Our target is a bacterial DUF1844 domain-containing protein, and our binder is a helical miniprotein of 89 residues.

The target sequence: MSENEKSEKGCCPEGYIRKDDNCVLPEVTFTTLIMSLNSSALFHLGEIQNPETGKAGRDLVLAKHTIDTLQLLKDKTKGNLIDKEEGLLGHVLADLKLRYVKANG

The starting design: DEVIDDIVQFIRYLFSLFRRAIRRLRRRRGGGSRRAIRRLRRSFRRLMRQNIRNLEWFIEQAPGNRRYERILREILEEEEEIRRLLERL

A model of the two together, with the target as the first chain:
């Protein structure tokens, strides 16, 4: 029997996504980095839970740290992003900062 | 290469995480606890609402773009499919 039939039944290894018939890691780009940090900040704000464990870990120190990381990226890349990247980063940062203020308040 | 494709790639990565979590709960004896199922459903709604709103915001910056509108429709269809899987838990 063929071992190549795993693509019909299987999922990709943890962290991989299916692209065509292959399992590949998500491409690393500035946009996917921003989206990943956004999700991490939401997790630390207690807005979402880890889907694998179901744990919600509200930790406002780590939330601020993650938001500060995004702000650092914005400062260091100023003038070097295409308009759509800059717009997305600004949008994500504004939303997270608002959520952070609400969580402290 | 295009920012929208990267946003979609990340959203589909999130979909894959939820599909895996659903499969894991179905395999557990007794079908998983009701508390774990409620937490997974809540996490899906909250996480996807934020990420899809980011996609929608991005698309709003280029109104009338047919490719972007098709992409959004496809993402919303997959979100609904996963929502139905969650409801069957």
């Amino acid at each position: 029997m063929s071992e190549n039939e795993k693509s019909e039944k299987g999922c990709c290894p943890e962290g991989y996504i299916r692209k065509d018939d292959n399992c590949v890691l998500p491409e690393v780009t500035f946009t996917t980095l921003i989206m990943s940090l956004n999700s991490s900040a939401l997790f630390h704000l207690g807005e979402i839970q880890n889907p694998e464990t179901g744990k919600a870990g509200r930790d406002l120190v780590l939330a601020k740290h993650t938001i500060d990381t995004l702000q650092l990226l914005k400062d260091k890349t100023k003038g070097n992003l295409i308009d759509k990247e800059e717009g997305l980063l600004g949008h994500v940062l504004a939303d997270l900062k608002l959520r952070y203020v609400k969580a402290n308040g | 290469d295009e920012v929208i494709d990267d946003i979609v790639q990340f959203i589909r990565y999130l979909f894959s995480l939820f599909r895996r979590a659903i499969r894991r709960l179905r395999r557990r004896r007794g079908g998983g606890s009701r508390r774990a199922i409620r937490r997974l459903r809540r996490s899906f709604r909250r996480l996807m609402r934020q990420n899809i709103r980011n996609l929608e915001w991005f698309i709003e910056q280029a109104p009338g773009n047919r490719r972007y509108e098709r992409i959004l429709r496809e993402i919303l269809e997959e979100e609904e499919e996963i929502r139905r899987l969650l409801e069957r838990l």

Everything said here about binding is estimated from modeled structures, and none of it has been tested experimentally.

The binder leans mainly on two helices. On the first, Gln9 and Tyr13 lie against target loop residues around Pro26, while Phe10 rests on the target's Met35 and Ser36. The second runs from the target's Ile48–Pro51 loop to the helix carrying Lys84, Leu88 and His91. This design is our first running best.

## Trial 1: Positions 3 and 42

We begin with Val3Tyr/Arg42Asn. The binder's Val3 rests against target Lys84, while Arg42 has no steady partner. The pair is predicted to impair binding severely. No reliable pose emerges; tyrosine may be too bulky here, but we cannot separate the two effects.

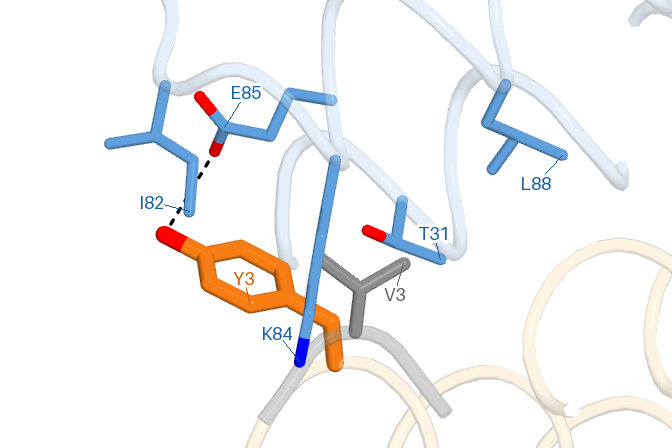
Val3Tyr near target Thr31, Lys84 and Leu88, with the old side chain gray, the new one orange and target residues blue. Here and below, any dashes link polar atoms that lie close in one sampled model; only those that persist from model to model count as bonds in the text.

## Trial 2: Positions 54 and 58

In Asn54Lys/Phe58Asp, the original asparagine hydrogen-bonds to target His91, and the phenylalanine lies against target Lys84. This is expected to hurt, and the binder's placement becomes uncertain. Two new charges beside a largely nonpolar patch may be costly to bury.

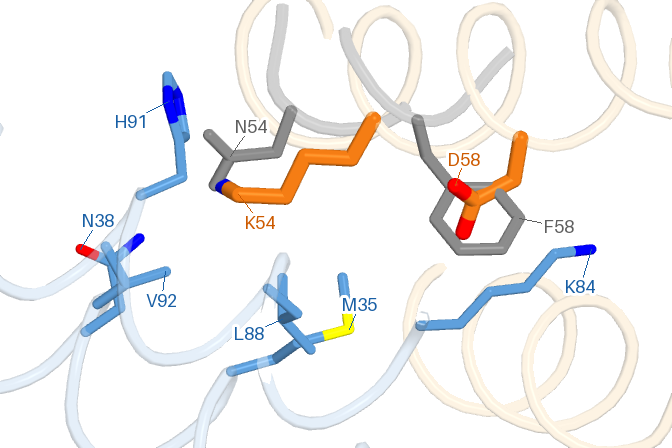
Asn54Lys/Phe58Asp with target Met35, Lys84, Leu88 and His91.

## Trial 3: Positions 51 and 57

Next comes Asn51Val/Trp57Leu. Asn51 only grazes target Met35 and Ser39, whereas Trp57 covers target Gly87, Leu88 and His91. Predicted binding is about unchanged. Val51 settles against Met35 and Leu57 loses steady contact, so a gain may offset a loss.

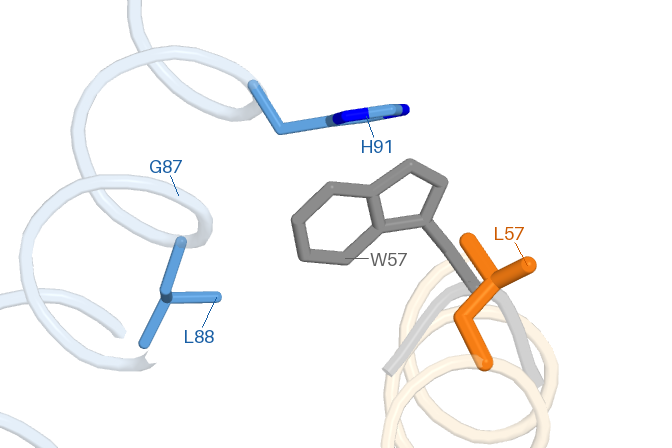
Trp57Leu with target Gly87, Leu88 and His91.

## Trial 4: Positions 50 and 57

Gln50Arg/Trp57Tyr changes that same tryptophan and a glutamine that touches target Leu42 and hydrogen-bonds to target Arg99. The combination is computed to be unfavorable. There is no dependable pose to inspect, but the new arginine might be crowded or repelled by Arg99.

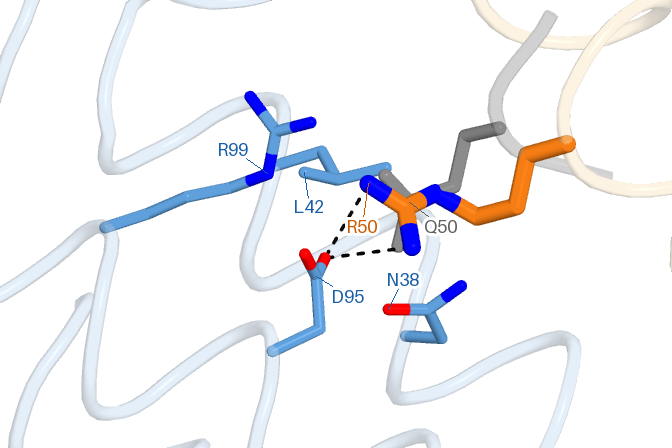
Gln50Arg with target Asn38, Leu42, Asp95 and Arg99.

## Trial 5: Positions 50 and 57 again

With Gln50Asn/Trp57Tyr, we again replace the neighbor of target Leu42 and Arg99, and the ring over target His91. The expected effect is neutral. Asn50 still touches Leu42 and hydrogen-bonds to target Asn38 and Asp95, while Tyr57 makes no steady contact. Only position 50 differs from the previous trial, so the predictions prefer asparagine to arginine there.

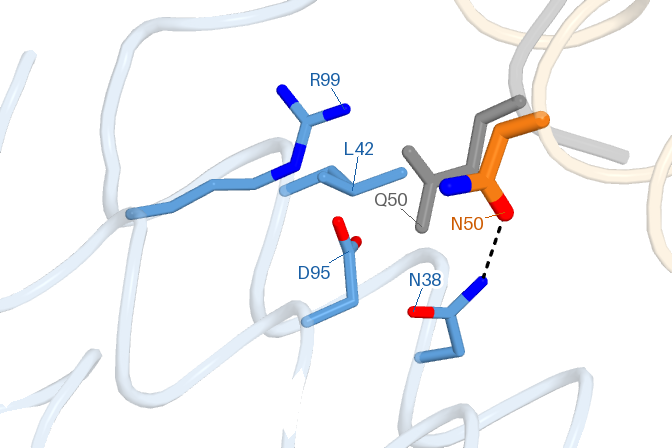
Gln50Asn with target Asn38, Leu42, Asp95 and Arg99.

## Trial 6: Positions 10 and 57

Phe10Asn/Trp57Asn replaces the rings lying on target Met35 and Ser36 and on target Gly87, Leu88 and His91. We expect this to hurt a great deal, and the model cannot place the binder reliably. Small polar amides probably cannot replace so much nonpolar surface.

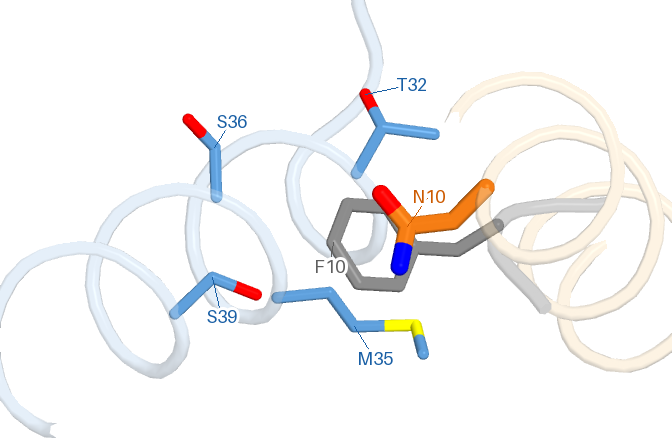
Phe10Asn with target Thr32, Met35, Ser36 and Ser39.

## Trial 7: Positions 23 and 68

Now consider Arg23His/Tyr68Asp. Arg23 touches target Cys11, and Tyr68, on the binder's third helix, hydrogen-bonds to target Lys84. These substitutions are predicted to impair binding. With the pose uncertain, the contacts offer no explanation.

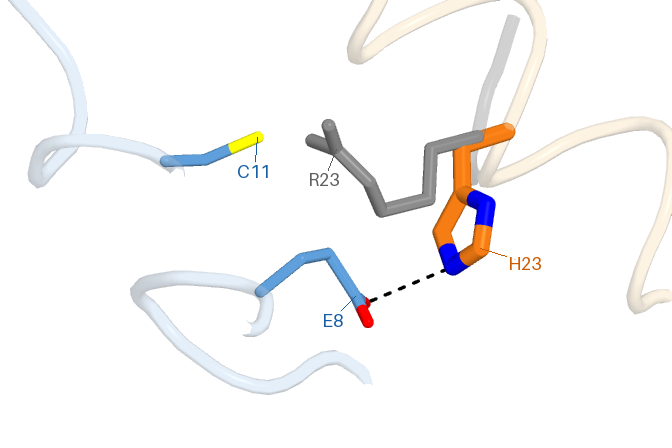
Arg23His with target Glu8 and Cys11.

## Trial 8: Positions 39 and 57

For Arg39Gln/Trp57Phe, recall the tryptophan over target Gly87, Leu88 and His91; Arg39 lies against target Gln49. The result is computed to be unfavorable, with no trustworthy pose. Both side chains shrink, perhaps giving up contact this design needs.

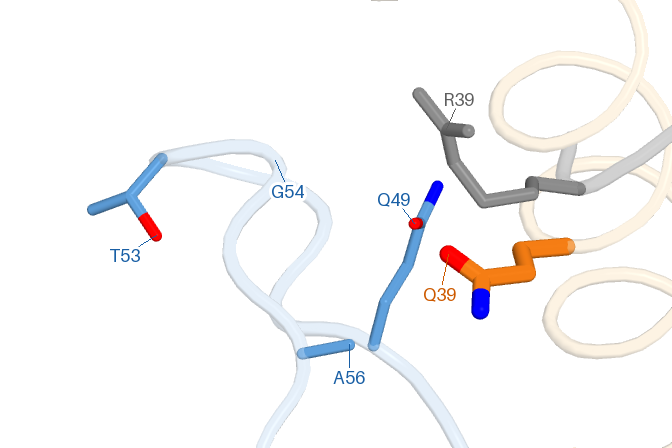
Arg39Gln with target Gln49, Thr53 and Gly54.

## Trial 9: Positions 39 and 58

Arg39Phe/Phe58Leu alters the binder's contacts with target Gln49 and Lys84, respectively. This is expected to hurt. The binder finds no settled position, so whether the added ring or the lost one matters more remains open.

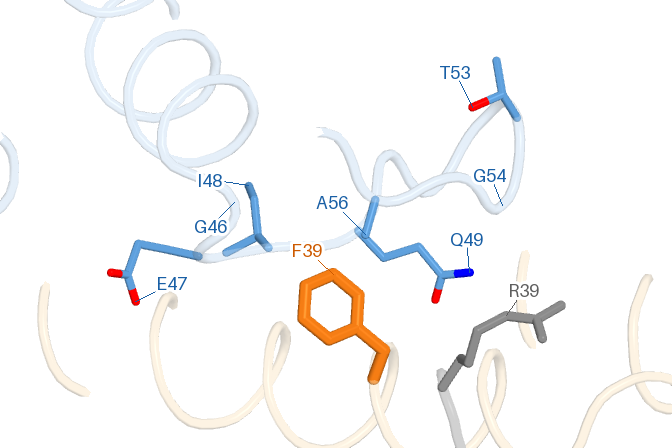
Arg39Phe with target Glu47, Ile48, Gln49 and Thr53.

## Trial 10: Positions 39 and 50

In Arg39Pro/Gln50Glu, the arginine starts beside target Gln49, and the glutamine beside target Leu42 and Arg99. Together they are predicted to impair binding, and the pose is unresolved. Proline may disrupt the second helix, and glutamate would sit near the target's acidic Asp95.

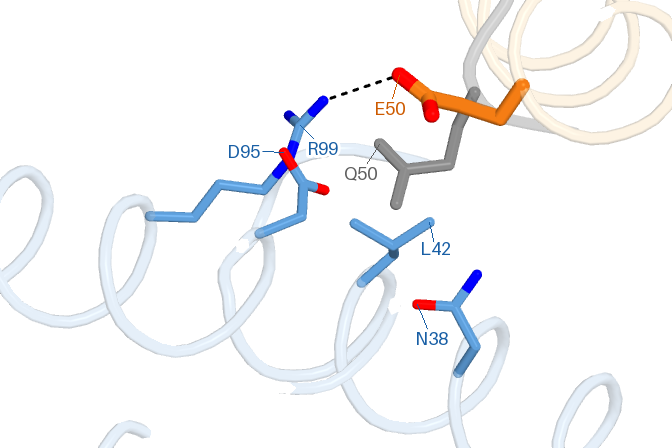
Gln50Glu with target Asn38, Leu42, Asp95 and Arg99.

## Trial 11: Positions 9 and 57

Gln9Glu/Trp57Tyr pairs the ring swap over target His91 with a change at Gln9, which touches target Ile17, Pro26 and Glu27 and hydrogen-bonds to Glu27's backbone. The outcome is computed to be unfavorable, without a reliable pose. Tyr57 was tolerated alongside Asn50, so suspicion falls on placing a negative charge beside Glu27.

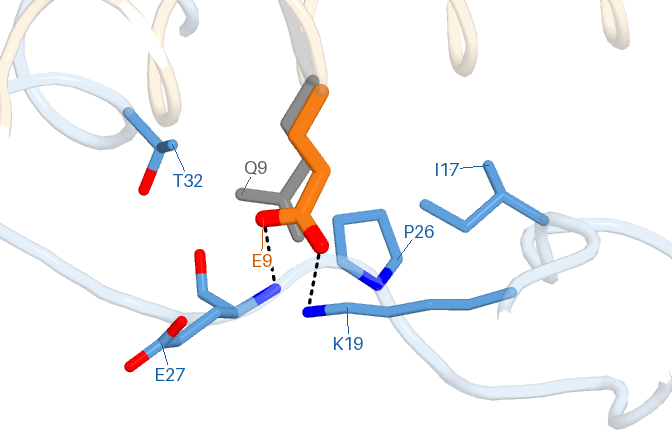
Gln9Glu with target Ile17, Pro26 and Glu27.

## Trial 12: Positions 17 and 54

We turn to Leu17Ala/Asn54Tyr. The binder's Leu17 only brushes target Pro51 and Glu52, and Asn54 hydrogen-bonds to target His91. This pair is predicted to improve binding greatly, and it becomes the running best.

Tyr54 lies across target Leu88, His91 and Val92. Ala17 meets Glu52, and the binder's Arg24 gains a salt bridge to Glu52 and a hydrogen bond to Pro51's backbone. Plausibly, the ring covers a nonpolar patch while alanine lets the loop approach, though neither substitution is tested alone.

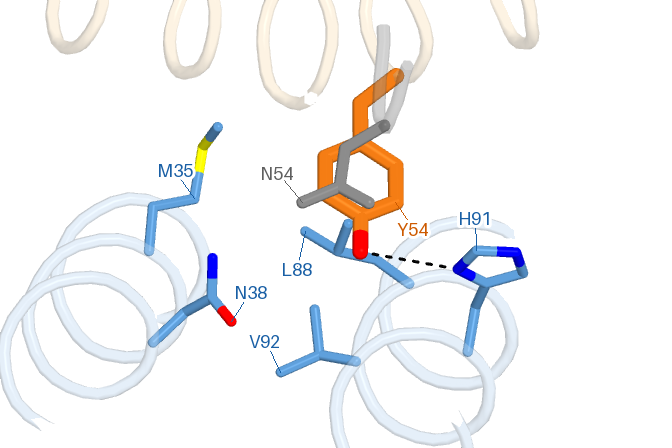
Asn54Tyr with target Met35, Leu88, His91 and Val92.

## Trial 13: Positions 17 and 54 again

Ala17Asn/Tyr54Val replaces the new contacts with target Glu52 and with Leu88, His91 and Val92. Little change in binding is expected, so we keep Ala17 and Tyr54. Asn17 has no steady partner, while Val54 leans on target Met35. Apparently the earlier gain does not require a ring; something nonpolar at 54, with leucine gone from 17, may suffice.

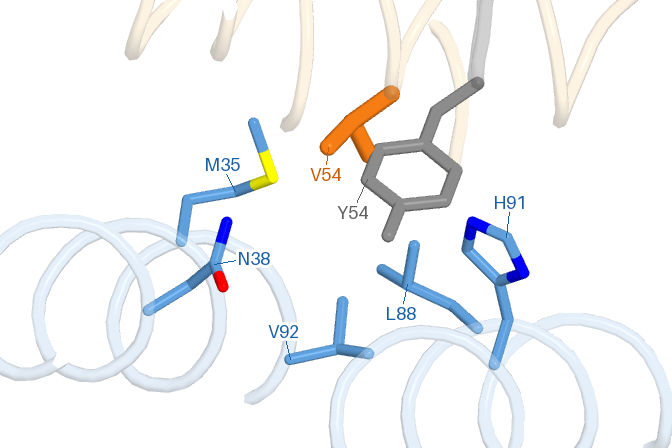
Tyr54Val with target Met35, Leu88, His91 and Val92.

## Trial 14: Positions 50 and 62

Here we have Gln50Asn/Ala62Glu. In the running best, Gln50 hydrogen-bonds to target Asn38 and Asp95, while Ala62, in a binder loop, has no steady contact. The pair is expected to help, and we carry both forward.

Asn50 keeps the bond to Asn38 and touches target Leu42, and Glu62 forms a salt bridge with target Lys84. That charge pairing is an appealing explanation, but the credit may be shared.

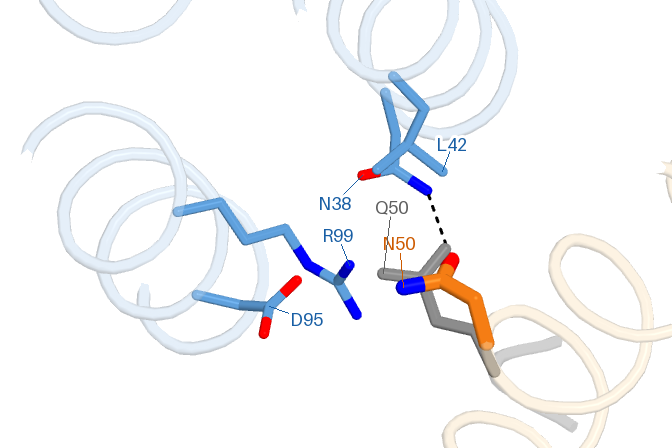
Gln50Asn with target Asn38, Leu42, Asp95 and Arg99.

## Trial 15: Positions 39 and 57

Arg39Gln/Trp57Phe returns on the updated design, where Arg39 hydrogen-bonds to target Gln49 and Trp57 covers target Gly87 and His91. Predicted binding holds about level, and the running best stays. Gln39 hardly reaches Gln49, and Phe57 keeps only His91. This pair was computed to be unfavorable earlier, so the contacts gained since may cushion the loss.

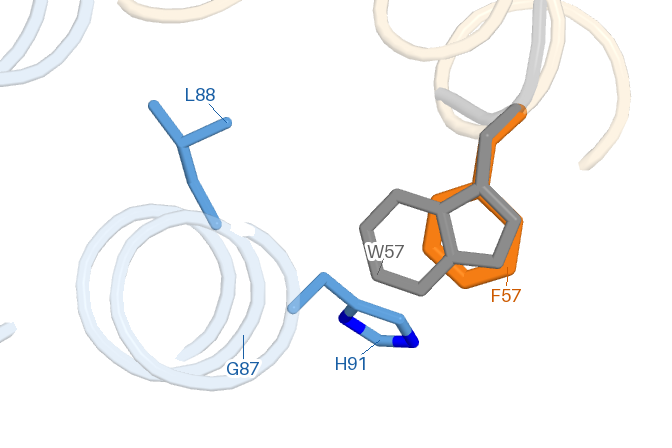
Trp57Phe with target Gly87, Leu88 and His91.

## Trial 16: Positions 10 and 43

In Phe10Tyr/Ser43Thr, Phe10 rests on target Met35 and Ser36, while Ser43 touches target Ile48 and hydrogen-bonds to Gln49's backbone. The computed effect is neutral, so neither is kept. Both preserve those contacts, and Tyr10 adds hydrogen bonds to target Ser39 and Met35's backbone. These may merely repay the cost of taking its hydroxyl out of water.

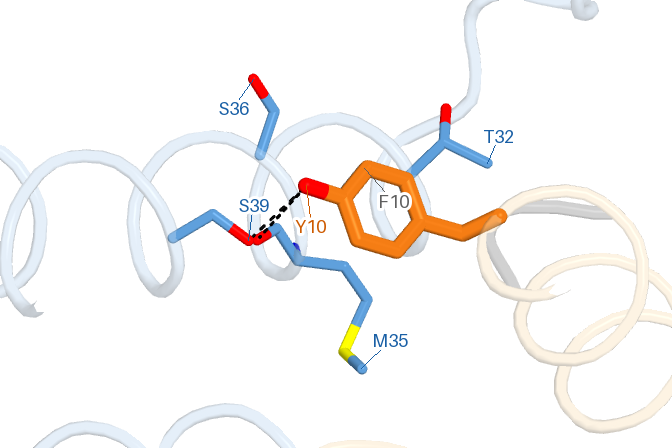
Phe10Tyr with target Thr32, Met35, Ser36 and Ser39.

## What this target wants

The overall best comes from trial 14 and carries Leu17Ala/Gln50Asn/Asn54Tyr/Ala62Glu. It is predicted to bind far better than the start, with a confidently modeled interface.

Its sequence: DEVIDDIVQFIRYLFSAFRRAIRRLRRRRGGGSRRAIRRLRRSFRRLMRNNIRYLEWFIEQEPGNRRYERILREILEEEEEIRRLLERL

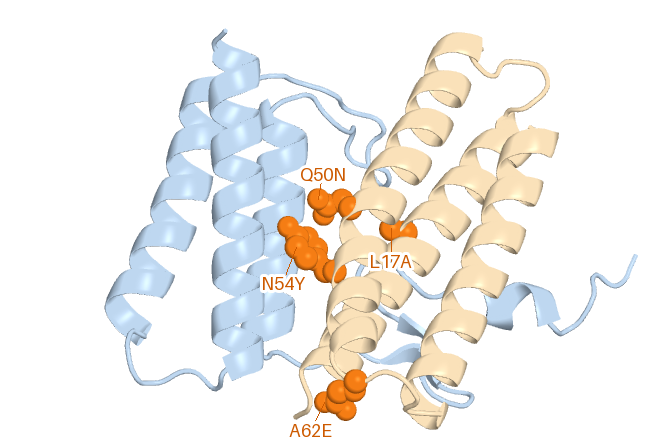
The whole final complex, with the target pale blue, the binder pale orange and side chains that differ from the start as orange spheres.

The predictions favor nonpolar cover for the target's Met35, Leu88, His91 and Val92: an aromatic ring at binder position 10, tyrosine or valine at 54, and phenylalanine retained at 58. Position 57 is more forgiving. At the target's Pro51–Glu52 loop, they favor a side chain smaller than leucine at 17, with Arg20 and Arg24 pairing with Glu52. Neutral amides suit positions 9 and 50, and glutamate at 62 complements target Lys84.

They argue against new charges at 9, 50, 54 or 58, stripping the rings from both 10 and 57, tyrosine at 3, and proline within the second helix. Each warning comes from paired substitutions, so treat it as provisional.